The target was a head-tail adaptor protein from Hyphomicrobiales.

Target sequence: MRPEFEPGWIAHRIVIEQPTATADGSGGAIAAFAPLATVWAAVEPVRAAATTDSDRLGAAITHRVTIRWRDDVVAGMRIRHRGRRLAIETVADPDERRRFLLIEAKEET

Starting minibinder: SSDVERLKKLLEEWARTGDEKVIEEFVELLEKVFEKLSYEEKYEIMKFAAELARKYPERRDDLIFFIAIILGPGFSSEEIDKIMAYAESQ

Predicted starting complex, target first:
Amino acid sequence: MRPEFEPGWIAHRIVIEQPTATADGSGGAIAAFAPLATVWAAVEPVRAAATTDSDRLGAAITHRVTIRWRDDVVAGMRIRHRGRRLAIETVADPDERRRFLLIEAKEET
Amino acid sequence: SSDVERLKKLLEEWARTGDEKVIEEFVELLEKVFEKLSYEEKYEIMKFAAELARKYPERRDDLIFFIAIILGPGFSSEEIDKIMAYAESQ
């Protein structure tokens, strides 16, 4: 079940951040994010090889993150993890039982 | 084993106190010994975590994360469902 990857895959303390400023839409970055919550997460790197059938995914997903279910996490938010920032691209409750959220994220460089 | 007892002690202390250094020590030890833990040892820790979730409701969501996402891989969905139901019951 758990892939073999870097030490620290087991559990990570992450900060979920939400935007605090309205982007003006002109390529300006969202100026600020504020902490929404600090939670435990499983964080896995994702290999990009699975995007062979689509160029629609312009932002390659770099990480899959699993957290306990909550109703206030949506795409456009950000994860801060060990000084790195991961933009949240998708959020799903895959079995609709409100137990977990599966997050696909792209590391910001 | 002594690793299992140490893990349980750390988890209980963290569940009681919320001390982030304690849970960080728990995670660090778990990472070190994870591949050596048997199915039965993982199950023992999961049951203990479920007992803690009932005793310390403010830690329940985090304890369920450790039960199902971290320790639970390799267990049947029926077994995980039973442990989670117990942890979530009042």

Every structure and binding outcome here came from computation, and none was measured.

The first trial changed binder Phe65 to Tyr and Asp81 to Glu, and predicted recognition of the target was far poorer than in the starting design, our reference. Phe65, on helix 4, had rested against target Ala11, Trp40 and Ala41, while Asp81, on helix 5, had formed a salt bridge with target Arg99. The variant could not be placed reliably on the target. Burying a new hydroxyl may have been costly, but the two mutations were not tested apart. Neither was kept.

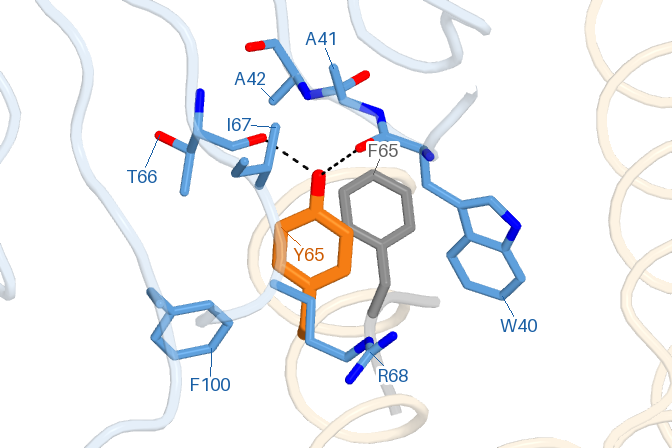
Phe65 to Tyr near target Trp40, Ala41 and Ala42, with the old side chain gray, the new one orange and target residues blue. Only one of the repeated predictions is pictured each time, with dashes for its possible hydrogen bonds; the discussion ignores those that don't recur across predictions.

The second trial combined Phe34 to Ile with Asp62 to Trp, and predicted affinity was compromised. On helix 2, Phe34 had touched target Trp9 and Ile10, whereas the smaller isoleucine reached only Ile10. Trp62 lay against target Trp40, as the aspartate had, but binder Phe66 lost its contact with that ring, and Phe65 gained one with target Arg68. Either lost coverage or crowding around Trp40 could have been responsible, and the pair was dropped.

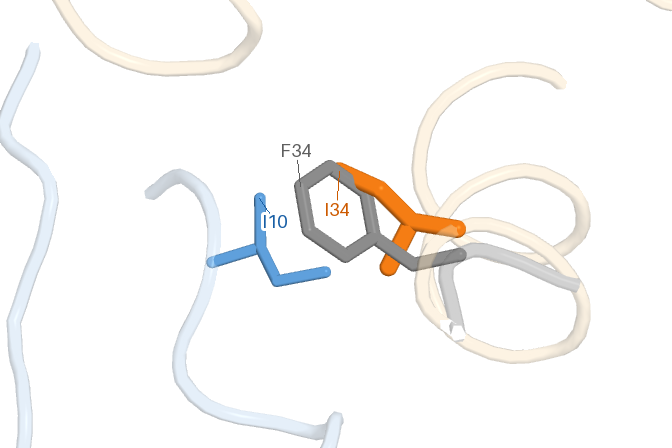
Phe34 to Ile beside target Ile10, with the old binder laid onto the new pose.

The third trial, Glu31 to Arg, was computed to be probably a neutral change. This helix 2 glutamate had hydrogen-bonded to the backbone of target Gly8 and leaned on Ile10. Arginine gave up the bond but lay against both Pro7 and Ile10, so its long side chain may have compensated through packing. The reference stayed as it was.

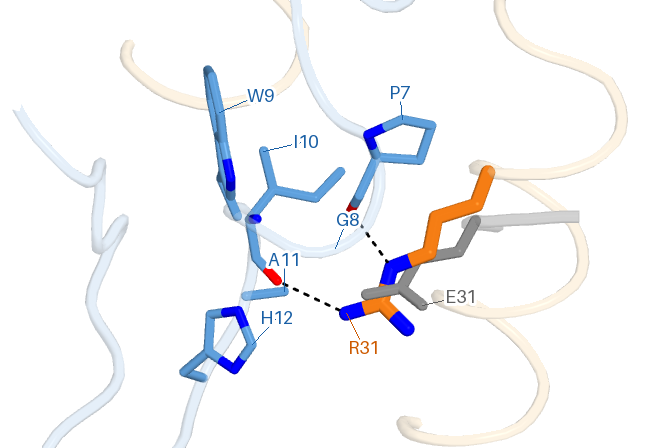
Glu31 to Arg alongside the target stretch from Pro7 to His12.

Once Glu31 to Lys and Glu88 to Arg were introduced in the fourth trial, the design became a weaker binder in the prediction. Lys31 kept target Ile10 but made no backbone bond. On helix 5, Glu88 had paired with target Arg68, and the mutation left two positive charges close together. Binder Ala68 also came away from target Phe100. Repulsion was a plausible cause, though it was not isolated, and both mutations were set aside.

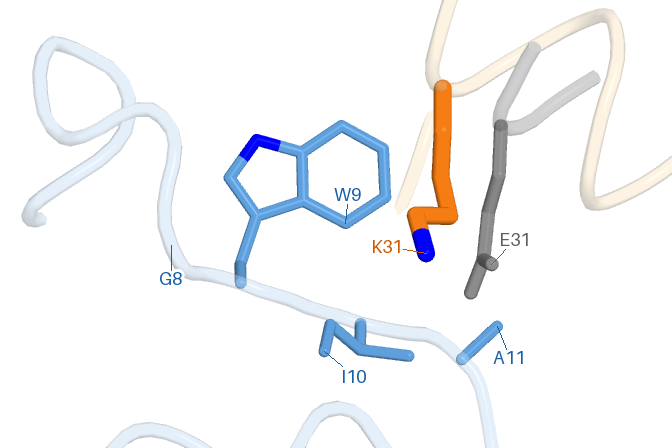
Glu31 to Lys near target Gly8, Trp9, Ile10 and Ala11.

In the fifth trial, with Glu12 to Asp, modelled recognition of the target improved over the reference. Position 12 sat on helix 1, and neither side chain made lasting contact with the target, so the contacts did not explain the gain. Asp12 was carried forward in the new reference.

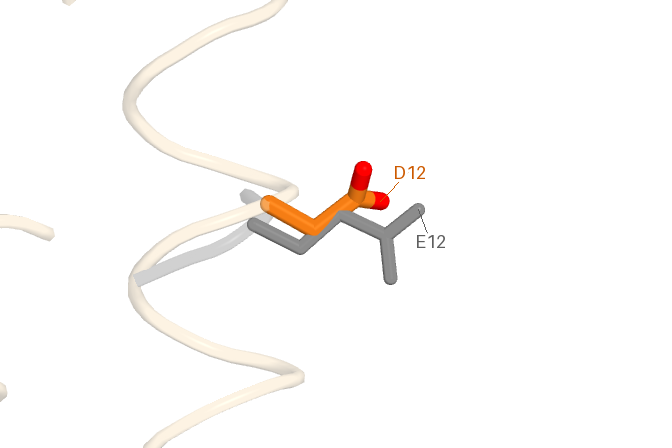
Glu12 to Asp, with no target residue near enough to be drawn.

The sixth trial changed Asp61 to Lys, and expected affinity was severely compromised. Asp61, on helix 4, had lain against target Arg68 and formed a salt bridge with it. With lysine there, no dependable bound arrangement emerged. The likely reason was that reversing the charge turned an attraction into a repulsion. Asp61 stayed.

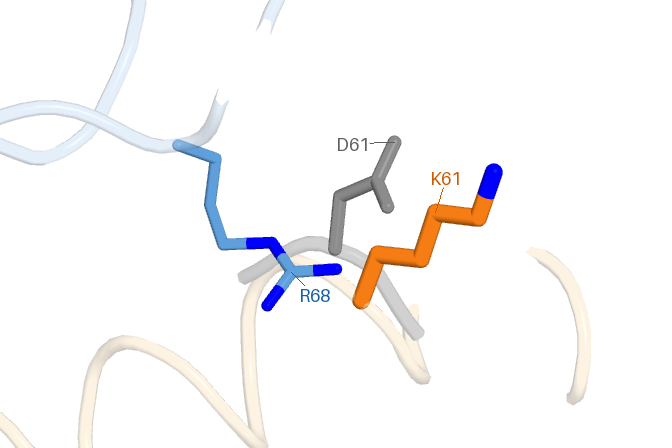
Asp61 to Lys beside target Arg68.

The seventh trial paired Val22 to Ala with Ile70 to Val, and the prediction marked it as probably a better binder. Position 22, on helix 2, had no persistent target contact before or after. On helix 4, Ile70 had touched target Ala11 in the reference, and the shorter valine met Ile10 instead. Binder Leu30 also gained contact with Ile10, and Glu31 settled against target Gly8 and bonded to its backbone, although Phe65 left target Ala11. A smaller side chain may have let this target loop sit closer to helix 2, but neither mutation could be credited alone. Both joined Asp12 in the new reference.

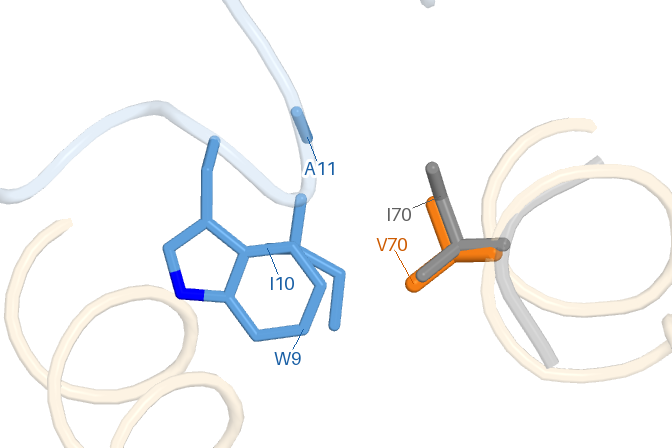
Ile70 to Val near target Trp9, Ile10 and Ala11.

With Glu31 to Ala and Phe66 to Met in the eighth trial, the design became a far weaker predicted binder. In the reference, Glu31 bonded to the backbone of target Gly8 and Trp9 and touched Gly8 and Ile10. Alanine, whose side chain cannot hydrogen-bond, only grazed Ile10. Met66 still met target Trp40, though without an aromatic ring, and binder Ile64 lost target Phe100. Either mutation could have contributed, and neither was kept.

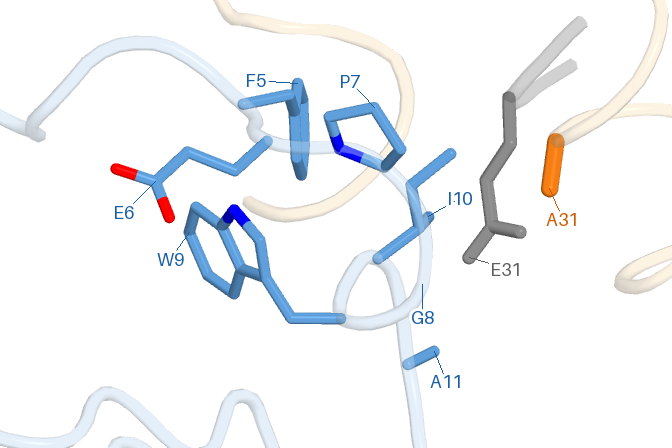
Glu31 to Ala alongside the target stretch from Phe5 to Ala11.

In the ninth trial, Glu24 to Asp, computed recognition was far poorer than in the reference. Glu24, on helix 2, had no regular partner on the target, and aspartate only brushed target Trp40. Elsewhere, binder Phe34 lost target Trp9, Ile64 lost target Phe100, Phe65 traded target Ala42 for Ala11, and Ile69 picked up target Ile67. This suggested a shift across the interface, though why a shorter acid should cause one was unclear. Glu24 was retained.

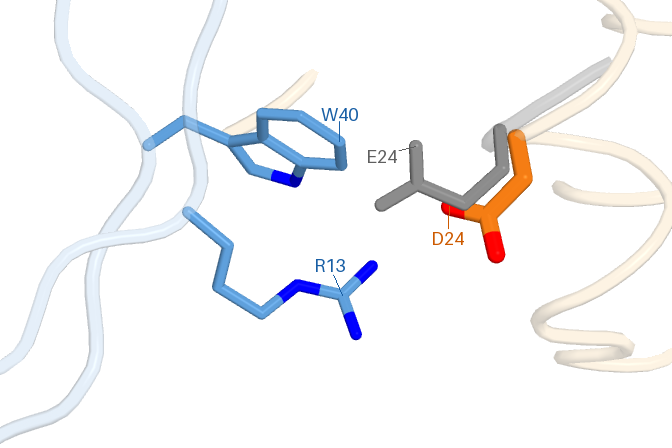
Glu24 to Asp near target Arg13 and Trp40.

The tenth trial changed Ile69 to Trp, and predicted affinity fell sharply. From helix 4, both side chains reached target Thr66 and Phe100. With tryptophan, however, binder Phe34 parted from target Trp9 and Ile64 from target Phe100. The bulky ring may have propped the surfaces apart where isoleucine had fitted, and the mutation was discarded.

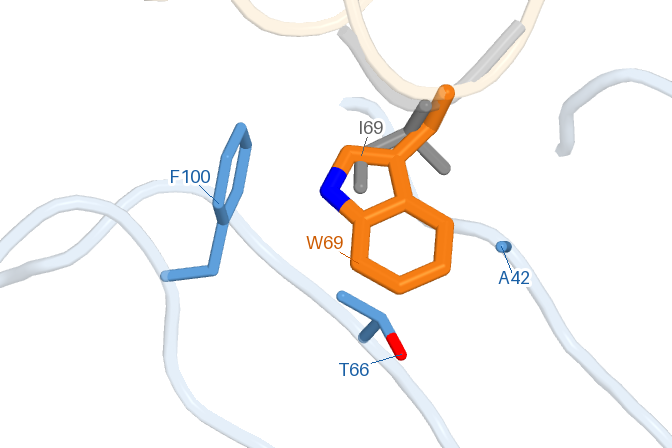
Ile69 to Trp among target Ala42, Thr66 and Phe100.

The eleventh trial, Val70 to Leu, was modelled as probably a worse binder. Leucine touched target Ala11 instead of Ile10, much as isoleucine had. Binder Leu30 lost target Ile10, and Glu31 lost both its packing and its hydrogen bond at target Gly8. These were the contacts gained in the seventh trial, which supported the inference that valine left room for the loop while the two larger side chains did not. Val70 stayed.

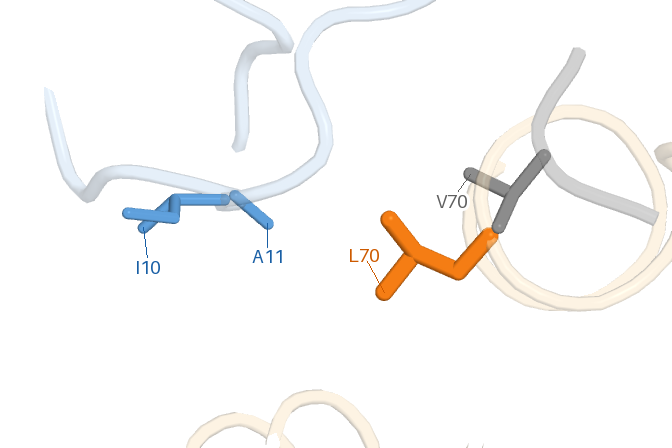
Val70 to Leu beside target Ile10 and Ala11.

Once Phe66 to Ile was introduced in the twelfth trial, the design was expected to bind far more weakly. Phe66, on helix 4, had rested on target Trp40, while isoleucine found no stable partner. Binder Leu30 and Phe34 lost target Ile10, and Glu31 no longer lay against target Gly8. A new salt bridge from Asp62 to target Arg13 evidently did not compensate. The reach and flat face of phenylalanine seemed to matter, which also fitted the earlier variant containing methionine. Phe66 was retained.

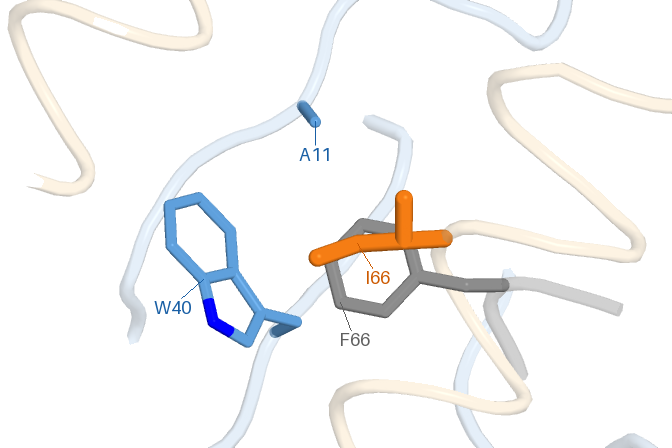
Phe66 to Ile near target Ala11 and Trp40.

In the thirteenth trial, Met84 to Leu, predicted recognition was about equal to that of the reference. Met84, on helix 5, had touched target Arg99 and Phe100, and leucine kept only Arg99. Contact with Phe100 from this position therefore appeared dispensable, but the mutation offered no clear gain and was not adopted.

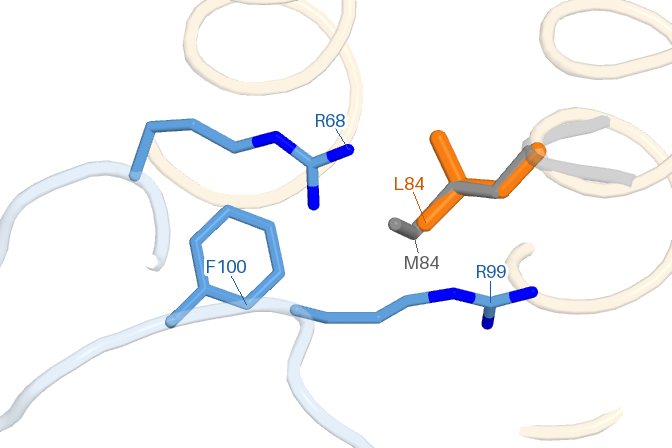
Met84 to Leu near target Arg68, Arg99 and Phe100.

The fourteenth trial combined Glu31 to Arg with Met84 to Ile, and computed affinity was compromised. Ile84 preserved the contacts with target Arg99 and Phe100. Arg31 bonded to the backbone of target Ala11 instead of Gly8 and Trp9, and binder positions 30, 31 and 34 all lost their packing against target Ile10. Arginine had been neutral in the starting design, so perhaps the reference now had a closer loop fit to lose, or perhaps the branched isoleucine carried its own cost. Neither mutation was kept.

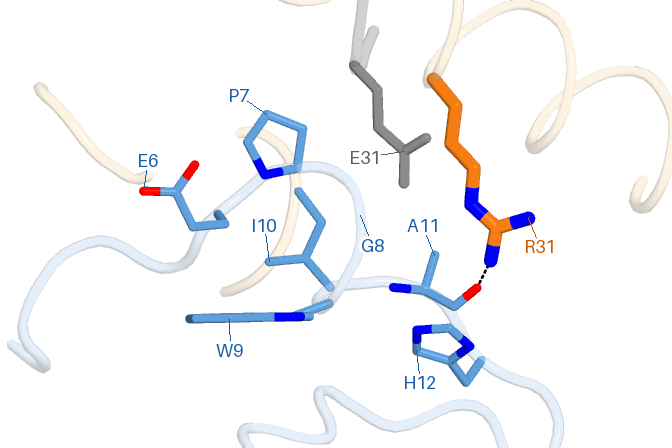
Glu31 to Arg alongside the target stretch from Glu6 to His12.

The fifteenth trial, Glu35 to Gln, came out of the prediction as probably a worse binder. Glu35, on helix 2, had made no sustained target contact, and the neutral glutamine just skimmed target Phe5 and Pro7. Meanwhile, binder Glu31 lost its bond and packing at target Gly8, and Phe34 lost target Ile10. Removing the charge may have altered how the loop sat against the helix. The reference was unchanged.

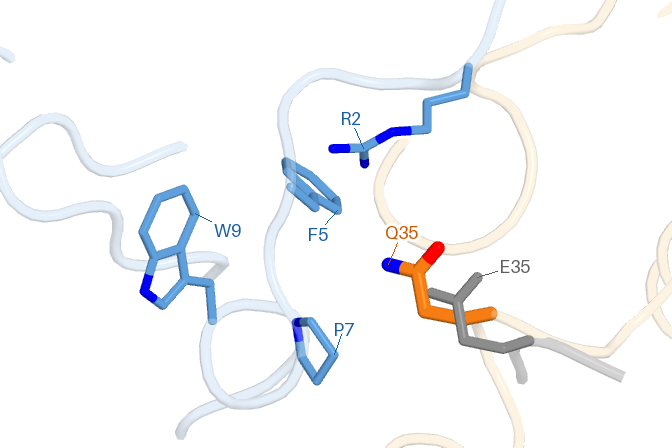
Glu35 to Gln near target Arg2, Phe5, Pro7 and Trp9.

With Phe34 to Leu and Arg59 to Gln in the sixteenth trial, the design became a weaker binder in the model. Leucine held neither of the ring's contacts with target Trp9 and Ile10. Binder Leu30 also lost Ile10, and Glu31 let go of target Gly8. Position 59, on helix 4, had no consistent target contact in either form. Loss of the ring was the more direct explanation, in line with the second trial, although Phe34 was never mutated alone. The pair was dropped.

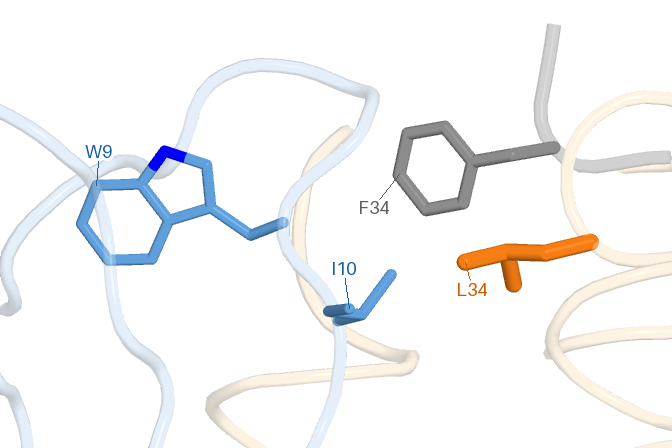
Phe34 to Leu beside target Trp9 and Ile10.

The best design overall was the reference from the seventh trial, carrying Glu12 to Asp, Val22 to Ala and Ile70 to Val. It was predicted to bind far better than the starting design, and its interface was modelled with confidence.

Final sequence: SSDVERLKKLLDEWARTGDEKAIEEFVELLEKVFEKLSYEEKYEIMKFAAELARKYPERRDDLIFFIAIVLGPGFSSEEIDKIMAYAESQ

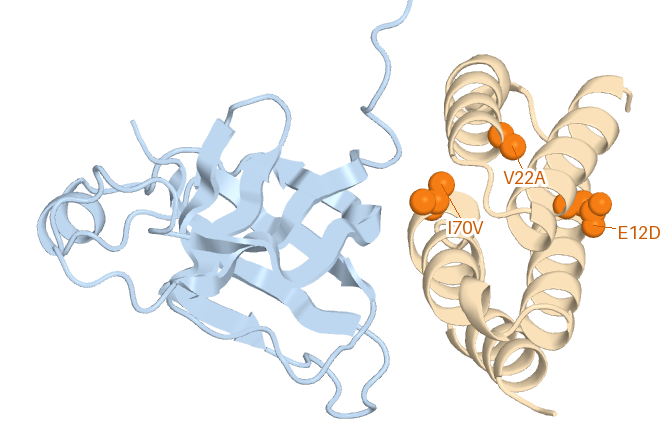
The whole final complex, with the target pale blue, the binder pale orange and the side chains that differ from the start as orange spheres.

Taken together, the predictions favored a hydrophobic face on helices 2 and 4, bordered by acids. Binder Ile23, Val27, Asp62, Phe65 and Phe66 gathered around target Trp40, with the clearest case for phenylalanine at position 66. Binder Ile64, Ala68, Ile69 and Met84 covered target Phe100, and leucine was tolerated at 84. The target loop from Gly8 to Ile10 was best served by Leu30, an aromatic Phe34, a small Val70 and Glu31 bonding to its backbone. Among the acids, Glu20 paired with target Arg13, Asp61 and Glu88 with target Arg68, and Asp81 with target Arg97 and Arg99.

The predictions argued against positive charge facing target Arg68, extra bulk at binder positions 69 and 70, and loss of the ring at 66. On the weaker evidence of paired mutations, they also disfavored losing the ring at 34 or adding a hydroxyl at 65. And they preferred aspartate at 12 and glutamate at 24 and 35, so even positions without a lasting target contact could not be assumed free to change.